A nanobody against a CAAX prenyl protease 2 family protein

The binder covered a largely helical surface of the target, a CAAX prenyl protease 2/Lysostaphin resistance protein A-like domain-containing protein. Two stretches of the chain formed this surface, both rich in aromatic side chains and interrupted by glycines. All structures here were computed, and every binding outcome was judged from those models rather than measured.

Target sequence: MIEKLKTYTSKLSFWWPIVLVPIWQELVFRYLPYRFIYLPIGKFWEVGLLSNIVFATLHWYIGKWFTIWAFLWGIILWWVMGRYGLIPAILLHSLVNVVDLRFGIRKLFRNKHGAEINGGL

Starting nanobody: QVKLQESGGGLVQPGGSLRLSCASSVPISRFKLMGWYRQAPGKQRELVAGIDNRDLTTYADSVKGRFTISRDDAKNTVFLQMNSLTTEDTAVYYCNAKEVPPGGEIDYWGQGTQVTVSS

Predicted starting complex, target first:
Amino acid sequence: MIEKLKTYTSKLSFWWPIVLVPIWQELVFRYLPYRFIYLPIGKFWEVGLLSNIVFATLHWYIGKWFTIWAFLWGIILWWVMGRYGLIPAILLHSLVNVVDLRFGIRKLFRNKHGAEINGGL
Amino acid sequence: QVKLQESGGGLVQPGGSLRLSCASSVPISRFKLMGWYRQAPGKQRELVAGIDNRDLTTYADSVKGRFTISRDDAKNTVFLQMNSLTTEDTAVYYCNAKEVPPGGEIDYWGQGTQVTVSS
């Protein structure tokens, strides 16, 4: 039983960044700033870049280079959400996280003082 | 050359209705966000309503429930239906359209149409 429970938590740790993290991160960092800040203000890149700075700094514990990686993808995700909507942005974010996990991108950019963290963006 | 032409302004009694139109010389599908701003004498220009290219809307708190923004891509026109008008709605109403190229923002403005709410 305990070994099966550890297996479930390991599999959940793998799937968590692919499904749930993209959903809440796109909602918080793309849809809500777009809906409640951009639409009233009309400054697309100013709102998107400020929100993206916060999004990228959440990845600092992985490493500074992964934070830059997250920032570059955050620019793309902001544009995709604005052009095509929330669902396509979530799907793209999930795809990026699958690629990051499959090819070990986090290991390439890991901070030498950082803890190993499961997941992608 | 992008040109925006407002129409539908005028004089109306309190409680009345007006419908503003903003016709674009180019397809409105080019614009990320279109909207209506207003400027009353002695006040700063303020957003009244906006609509994006996916029909997501925003409204100023002072007009929620009374004003409705909509668009018709086939007519290249954005509308503002204004109901239950009050003297506080008296202003020049401007149409705005925004293009959002990579790394930039381009605003286009109409010349404005006067809306006067008076007895």

Residues are numbered sequentially along each chain, not by an antibody scheme. At the start, the binder's CDR1 lay against target Tyr34, Tyr38 and Gly82, and CDR2 against Tyr34, Arg35, Leu39, Tyr84 and Gly85. CDR3 ran along target Gly42 to Trp45, and framework Leu47 rested on target Pro40. Each design was built on the best one so far, called the template, and compared with it.

1. The K32Q and G104E variant was predicted to bind the target better. In CDR1, Gln32 kept the lysine's hydrogen bonds to target Tyr34 and the Gly82 backbone, without its positive charge. In CDR3, Glu104 bonded to target Trp45 through its backbone, as glycine had. Binder Ser29 gained a backbone bond to target Arg83, while Thr57 lost one to target Arg35. These small changes did not clearly explain the gain. Both substitutions entered the template.

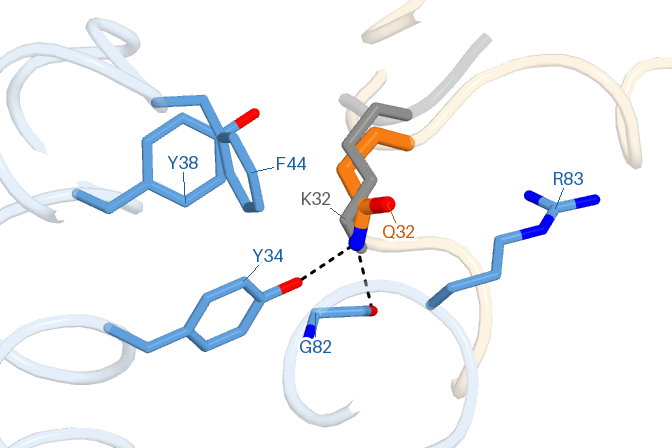
K32Q with target Tyr34, Tyr38, Gly82 and Arg83, showing the old side chain in gray, the new one in orange and target residues in blue. These views use one predicted model apiece and draw its polar contacts as dashes; only those that persist from model to model count as bonds in the text.

2. L33Y, K98L and E104M were examined next, and predicted binding was greatly diminished. Tyr33 added a hydrogen bond to the backbone of target Leu39, Leu98 moved from target Gly42 to Tyr38, and Met104 kept the backbone bond to target Trp45. However, binder Gln32 lost its hold on target Tyr34 and Tyr38, perhaps displaced by the new side chains nearby.

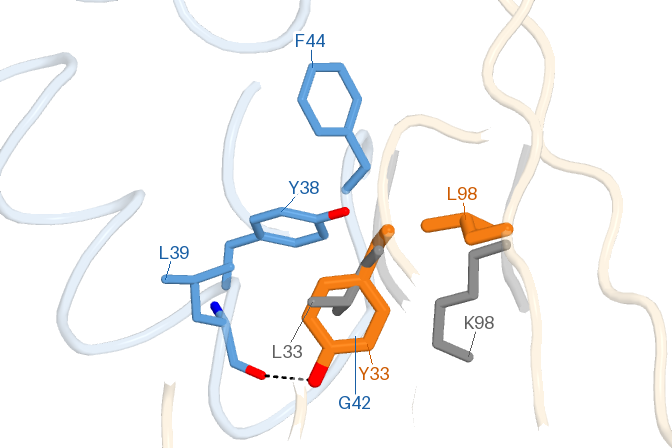
L33Y and K98L with target Tyr38, Leu39 and Gly42.

3. The binder was altered by T58V and K98R, and its modelled grip loosened. Val58 in CDR2 extended the threonine's packing on target Leu39 to Pro40. Arg98 in CDR3 stayed against target Gly42 and added a hydrogen bond to its backbone. Since both residues gained contacts, the interface offered no evident reason for the decline.

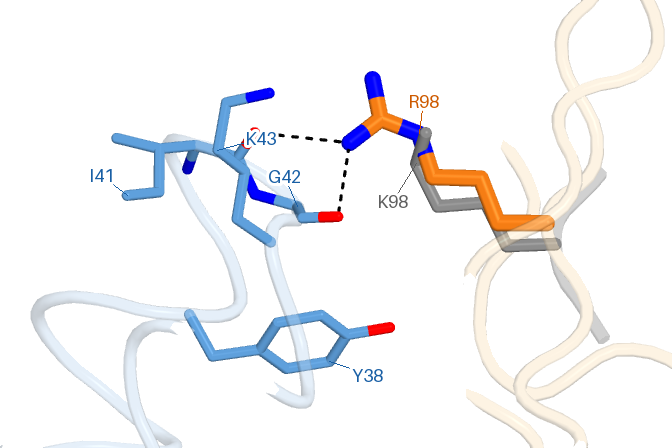
K98R with target Tyr38, Gly42 and Lys43.

4. With D52M and E104V, the binder was expected to bind far less avidly than the template. No reliable pose emerged. Asp52 in CDR2 had hydrogen-bonded to target Tyr34, a role methionine fills poorly. That made it the likelier cause, since position 104 had bonded through its backbone, although the two were not separated.

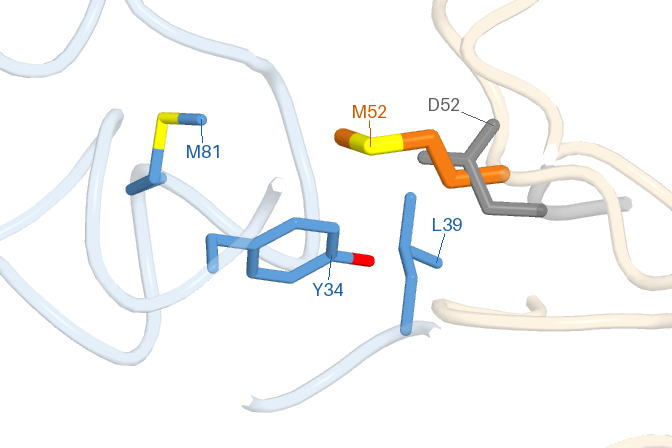
D52M with target Tyr34, Leu39 and Met81.

5. Given D52M and R54M, the complex was predicted to be much less stable. Again the binder could not be placed with confidence. Arg54 had lain against target Tyr84 and Gly85, but the substitution shared with the previous design was D52M, which strengthened the suspicion that target Tyr34 needed its aspartate partner.

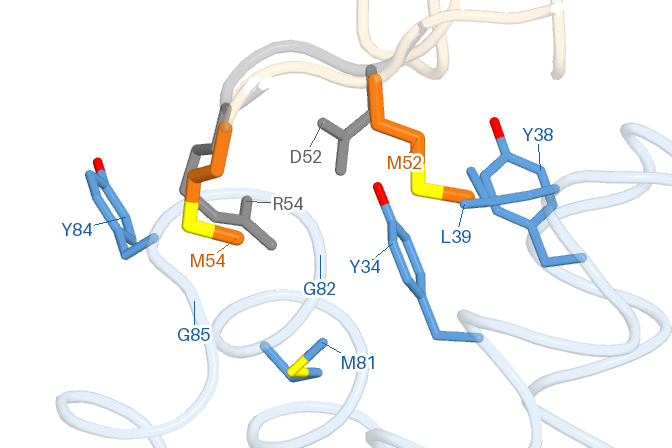
R54M and D52M, laid onto the template's pose, with target Tyr34, Tyr84 and Gly85.

6. The D52E, L56P and T57D variant was computed to bind far worse. Its position on the target was uncertain. Glutamate kept the charge of Asp52 but lengthened its reach. Proline replaced a leucine packed on target Tyr34, Arg35 and Leu39 and may have distorted CDR2, whereas Thr57 had only grazed the target. The blame could not be divided.

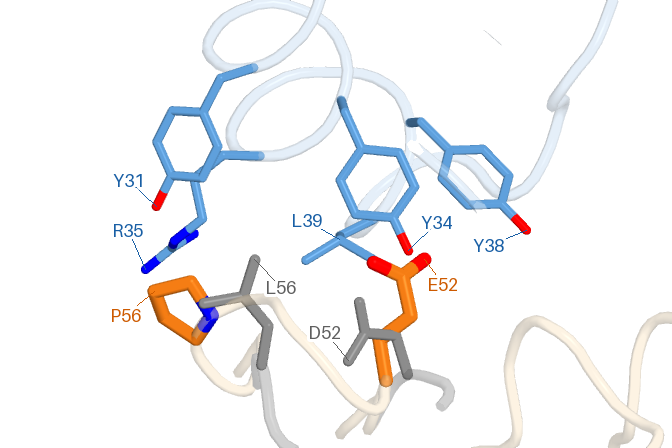
L56P and D52E, laid onto the template's pose, with target Tyr34, Arg35 and Leu39.

7. When T58S and P102E were examined, modelled binding was diminished. Ser58 still packed on target Leu39. Pro102 had only brushed target Trp45, and Glu102 found no steady partner. The backbone bonds from binder residues 101 and 104 to Trp45 gave way to one from Gly103, suggesting that removing the proline had rearranged CDR3.

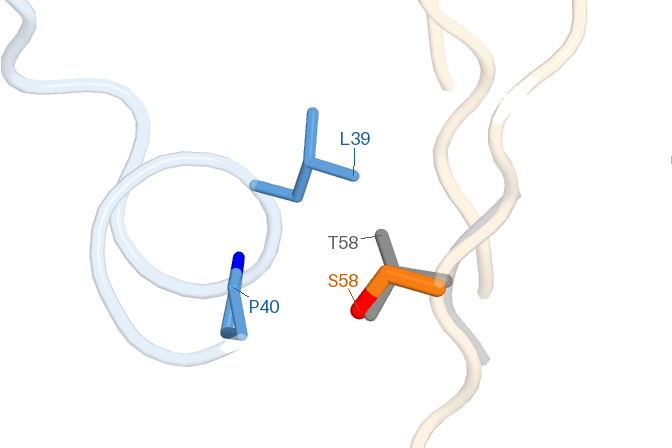
T58S with target Leu39 and Pro40.

8. T58E and K98S left the binder's predicted grip about as it was. Glu58 formed a salt bridge with target Arg35 and packed on Pro40 as well as Leu39. The short Ser98 gave up target Gly42 and scarcely reached Tyr38. Gain and loss may have cancelled, or both may have mattered little. The template was retained.

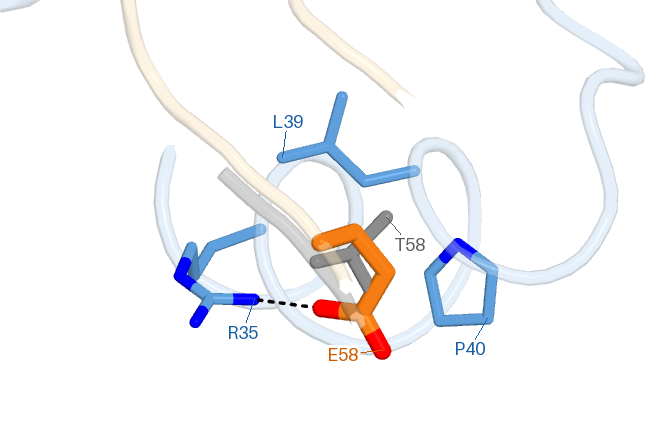
T58E with target Arg35, Leu39 and Pro40.

9. The binder with F31L, R54N and E104R was expected to bind about as avidly as the template. Leu31 in CDR1, like the phenylalanine, only skimmed target Arg83. Asn54 traded packing on target Tyr84 and Gly85 for hydrogen bonds to the Gly82 and Arg83 backbone. Arg104 kept its bond to target Trp45 despite the reversed charge, as suits a contact made by the main chain.

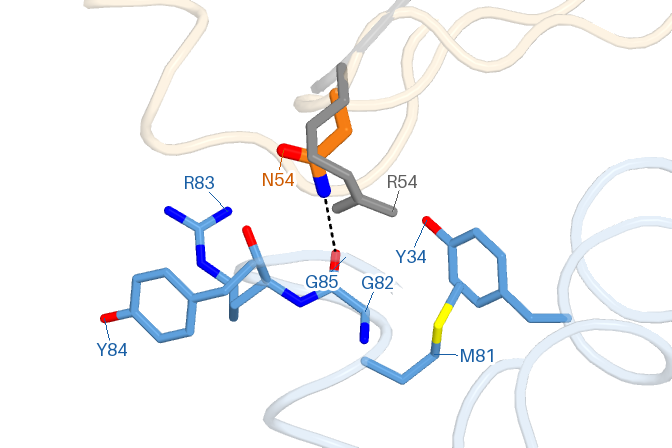
R54N with target Gly82, Arg83, Tyr84 and Gly85.

10. With F31Y and K98T, the computed complex was about as stable as before. Binder Tyr31 remained at the fringe, near target Arg83. Thr98 lost the contact with target Gly42 and made no lasting replacement, while binder Gln32 gained a hydrogen bond to target Arg83. As in design 8, the lysine appeared dispensable.

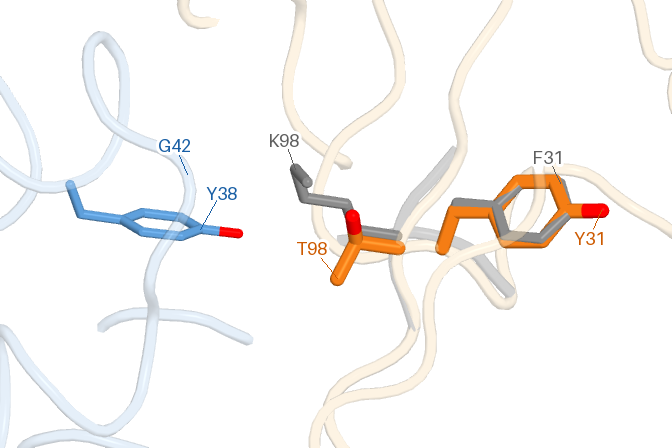
K98T and F31Y with target Tyr38 and Gly42.

11. The Q32L, L33F and V100I variant was predicted to bind worse. Leu32 packed on target Gly82 and Arg83 but could not reproduce the glutamine's hydrogen bonds. Both it and Phe33 left target Tyr38. Ile100 in CDR3 added contacts with target Trp45 and Trp79, which apparently did not make up for the losses in CDR1.

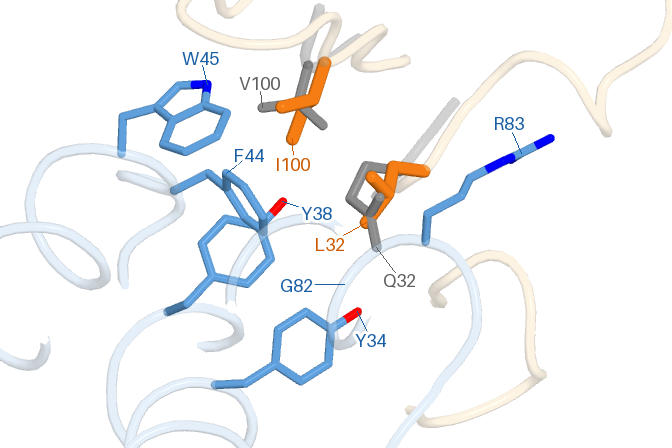
Q32L and V100I with target Tyr34, Tyr38, Trp45 and Gly82.

12. Next came L33F, T58P and V100Y, which diminished predicted binding. The pose shifted. Tyr100 reached beyond target Phe44 to Trp79, Gly82 and Arg83 and hydrogen-bonded to Tyr34, while Pro58 moved from target Leu39 to Arg35. Phe33 again lost target Tyr38, and binder Gln32 lost both that contact and its bond to target Tyr34. The larger rings may have pushed CDR1 out of place.

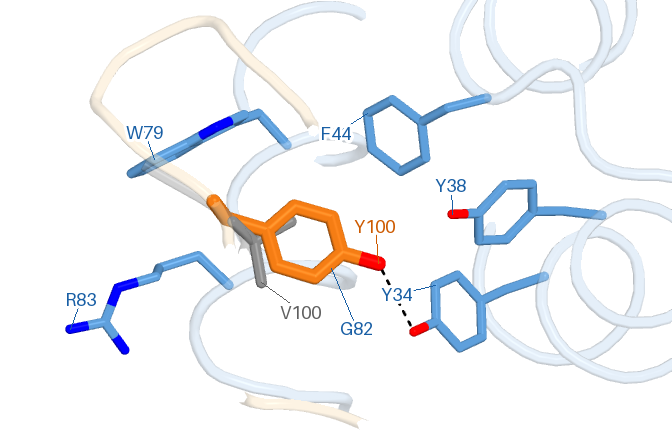
V100Y, with the template laid onto the new pose, beside target Tyr34, Phe44 and Trp79.

13. The binder was given Q32Y, R54F and E105Y, and its modelled grip loosened sharply. Tyr32 abandoned target Tyr34, Tyr38 and Gly82 for Phe44 and Trp79. Phe54 packed much as the arginine had. Tyr105 in CDR3 kept its contacts with target Phe44 but lost Lys43. Removing an acid near target Glu46 might have eased repulsion, but any benefit was outweighed, plausibly by the change at position 32.

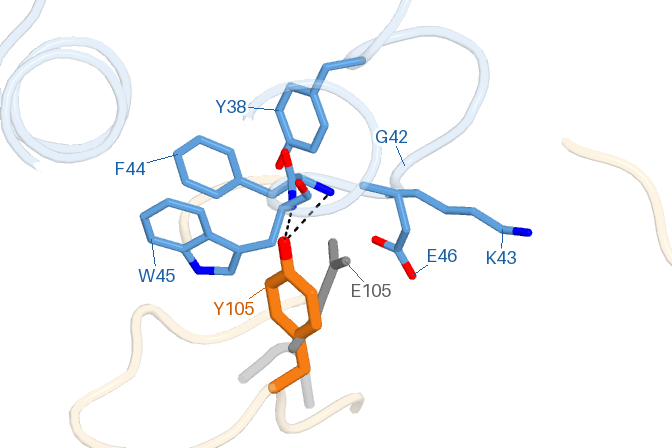
E105Y with target Lys43, Phe44 and Glu46.

14. With K98R and E105F, the binder was expected to bind far less avidly. Arg98 again bonded to the backbone of target Gly42. Phe105 made no steady contact, forfeiting the glutamate's packing on target Lys43 and Phe44 and its bond to the Phe44 backbone. Binder Val100 also left target Phe44, so Glu105 may have been holding CDR3 in position.

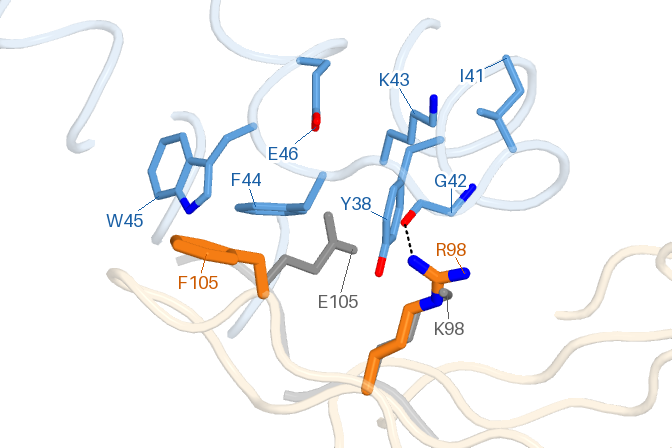
E105F and K98R with target Gly42, Lys43, Phe44 and Glu46.

15. After N53P and E104R, the predicted stability of the complex was little changed. Pro53 in CDR2 gave up the asparagine's hydrogen bond to the backbone of target Arg83 and only grazed Tyr34, suggesting that the bond had contributed little. Arg104 once more preserved the backbone bond to target Trp45.

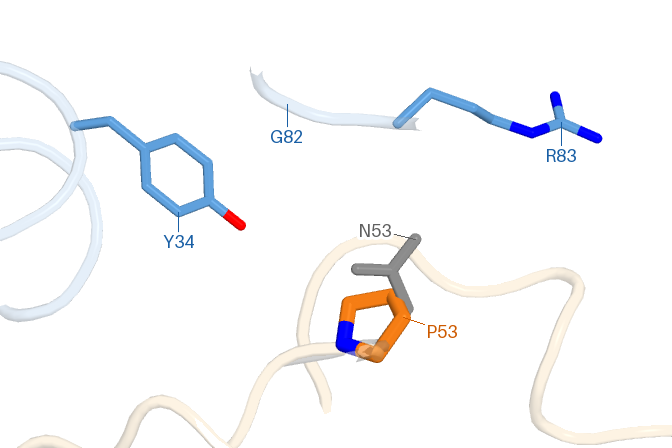
N53P with target Tyr34, Gly82 and Arg83.

16. The L33V, K98R and P101R variant was predicted to bind better. The smaller Val33 still packed on target Tyr38 and Leu39, and Arg101 kept the backbone bond to target Trp45. Arg98 now bonded to the backbone of target Tyr38 and Leu39 instead of Gly42, and binder Glu105 came to rest on Tyr38. Since K98R had appeared in two weaker designs, its effect probably depended on its neighbours, with valine perhaps making room for it. All three substitutions entered the template.

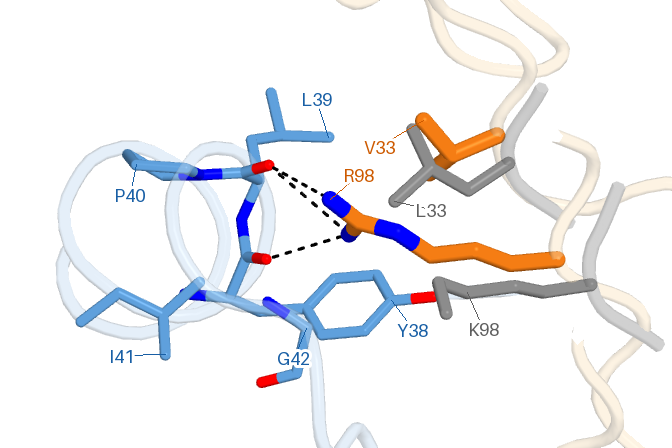
K98R and L33V with target Tyr38, Leu39 and Gly42.

17. L56Y and R101L were then examined, and computed binding was greatly diminished. The pose moved. Tyr56 kept none of the leucine's packing on target Tyr34, Arg35 and Leu39, possibly because the ring did not fit there. Leu101 exchanged the backbone bond to target Trp45 for packing on target Tyr61, outside the original site.

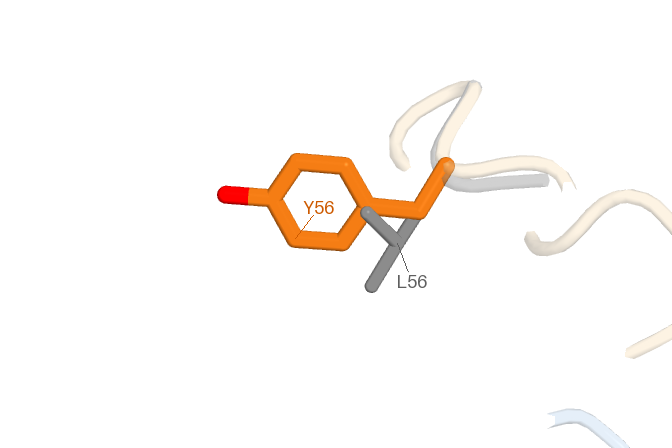
L56Y, with the template laid onto the new pose and no target residue near enough to draw.

18. Altered by R54N and G103F, the binder kept much the same predicted grip. Asn54 bonded to the backbone of target Arg83, replacing the arginine's bond to Gly82 and its packing on Tyr84 and Gly85. Phe103 in CDR3 packed on target Trp45, which glycine had hardly reached, but binder Val33 lost target Leu39. Neither substitution was kept.

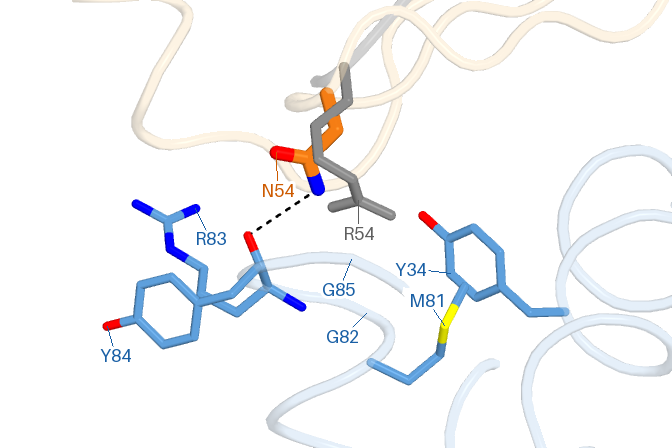
R54N with target Gly82, Arg83, Tyr84 and Gly85.

Design 16 was the best overall, carrying K32Q, L33V, K98R, P101R and G104E. Its interface was modelled with confidence, and it was predicted to bind better than the starting nanobody.

Final nanobody: QVKLQESGGGLVQPGGSLRLSCASSVPISRFQVMGWYRQAPGKQRELVAGIDNRDLTTYADSVKGRFTISRDDAKNTVFLQMNSLTTEDTAVYYCNAREVRPGEEIDYWGQGTQVTVSS

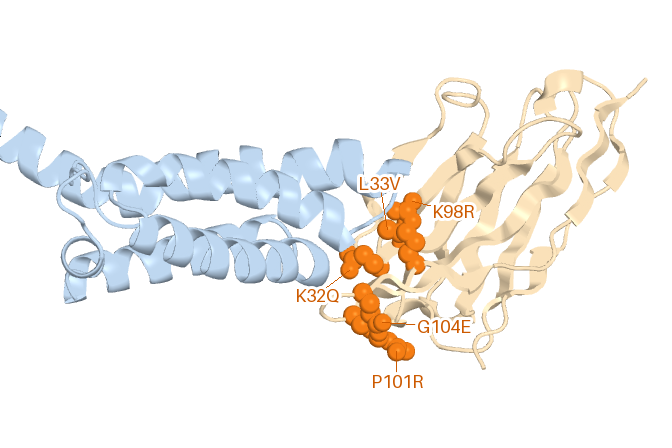
The final complex, with the target in pale blue, the binder in pale orange and side chains that differ from the start as orange spheres.

Because substitutions always came in groups, the preferences at single positions were inferences. The predictions favored polar partners for target Tyr34, namely glutamine at binder position 32 and aspartate at 52. They favored modest aliphatic side chains against target Tyr34, Tyr38 and Leu39, with valine at 33 and leucine at 56. In CDR3 they favored Val100 against the target's aromatic rings, Glu105 bonding to the target backbone around Phe44, and a loop shape that let the binder's backbone bond to target Trp45. Arg98 was favored only alongside Val33 and Arg101.

Binder positions 31, 53, 54, 103 and 104 appeared more tolerant, and extra contacts alone did not ensure better predicted binding. The models argued against replacing Asp52 or Leu56, removing the hydrogen bonds of position 32, and placing aromatic side chains at 32, 33, 56, 100 or 105, however aromatic the target's own surface was.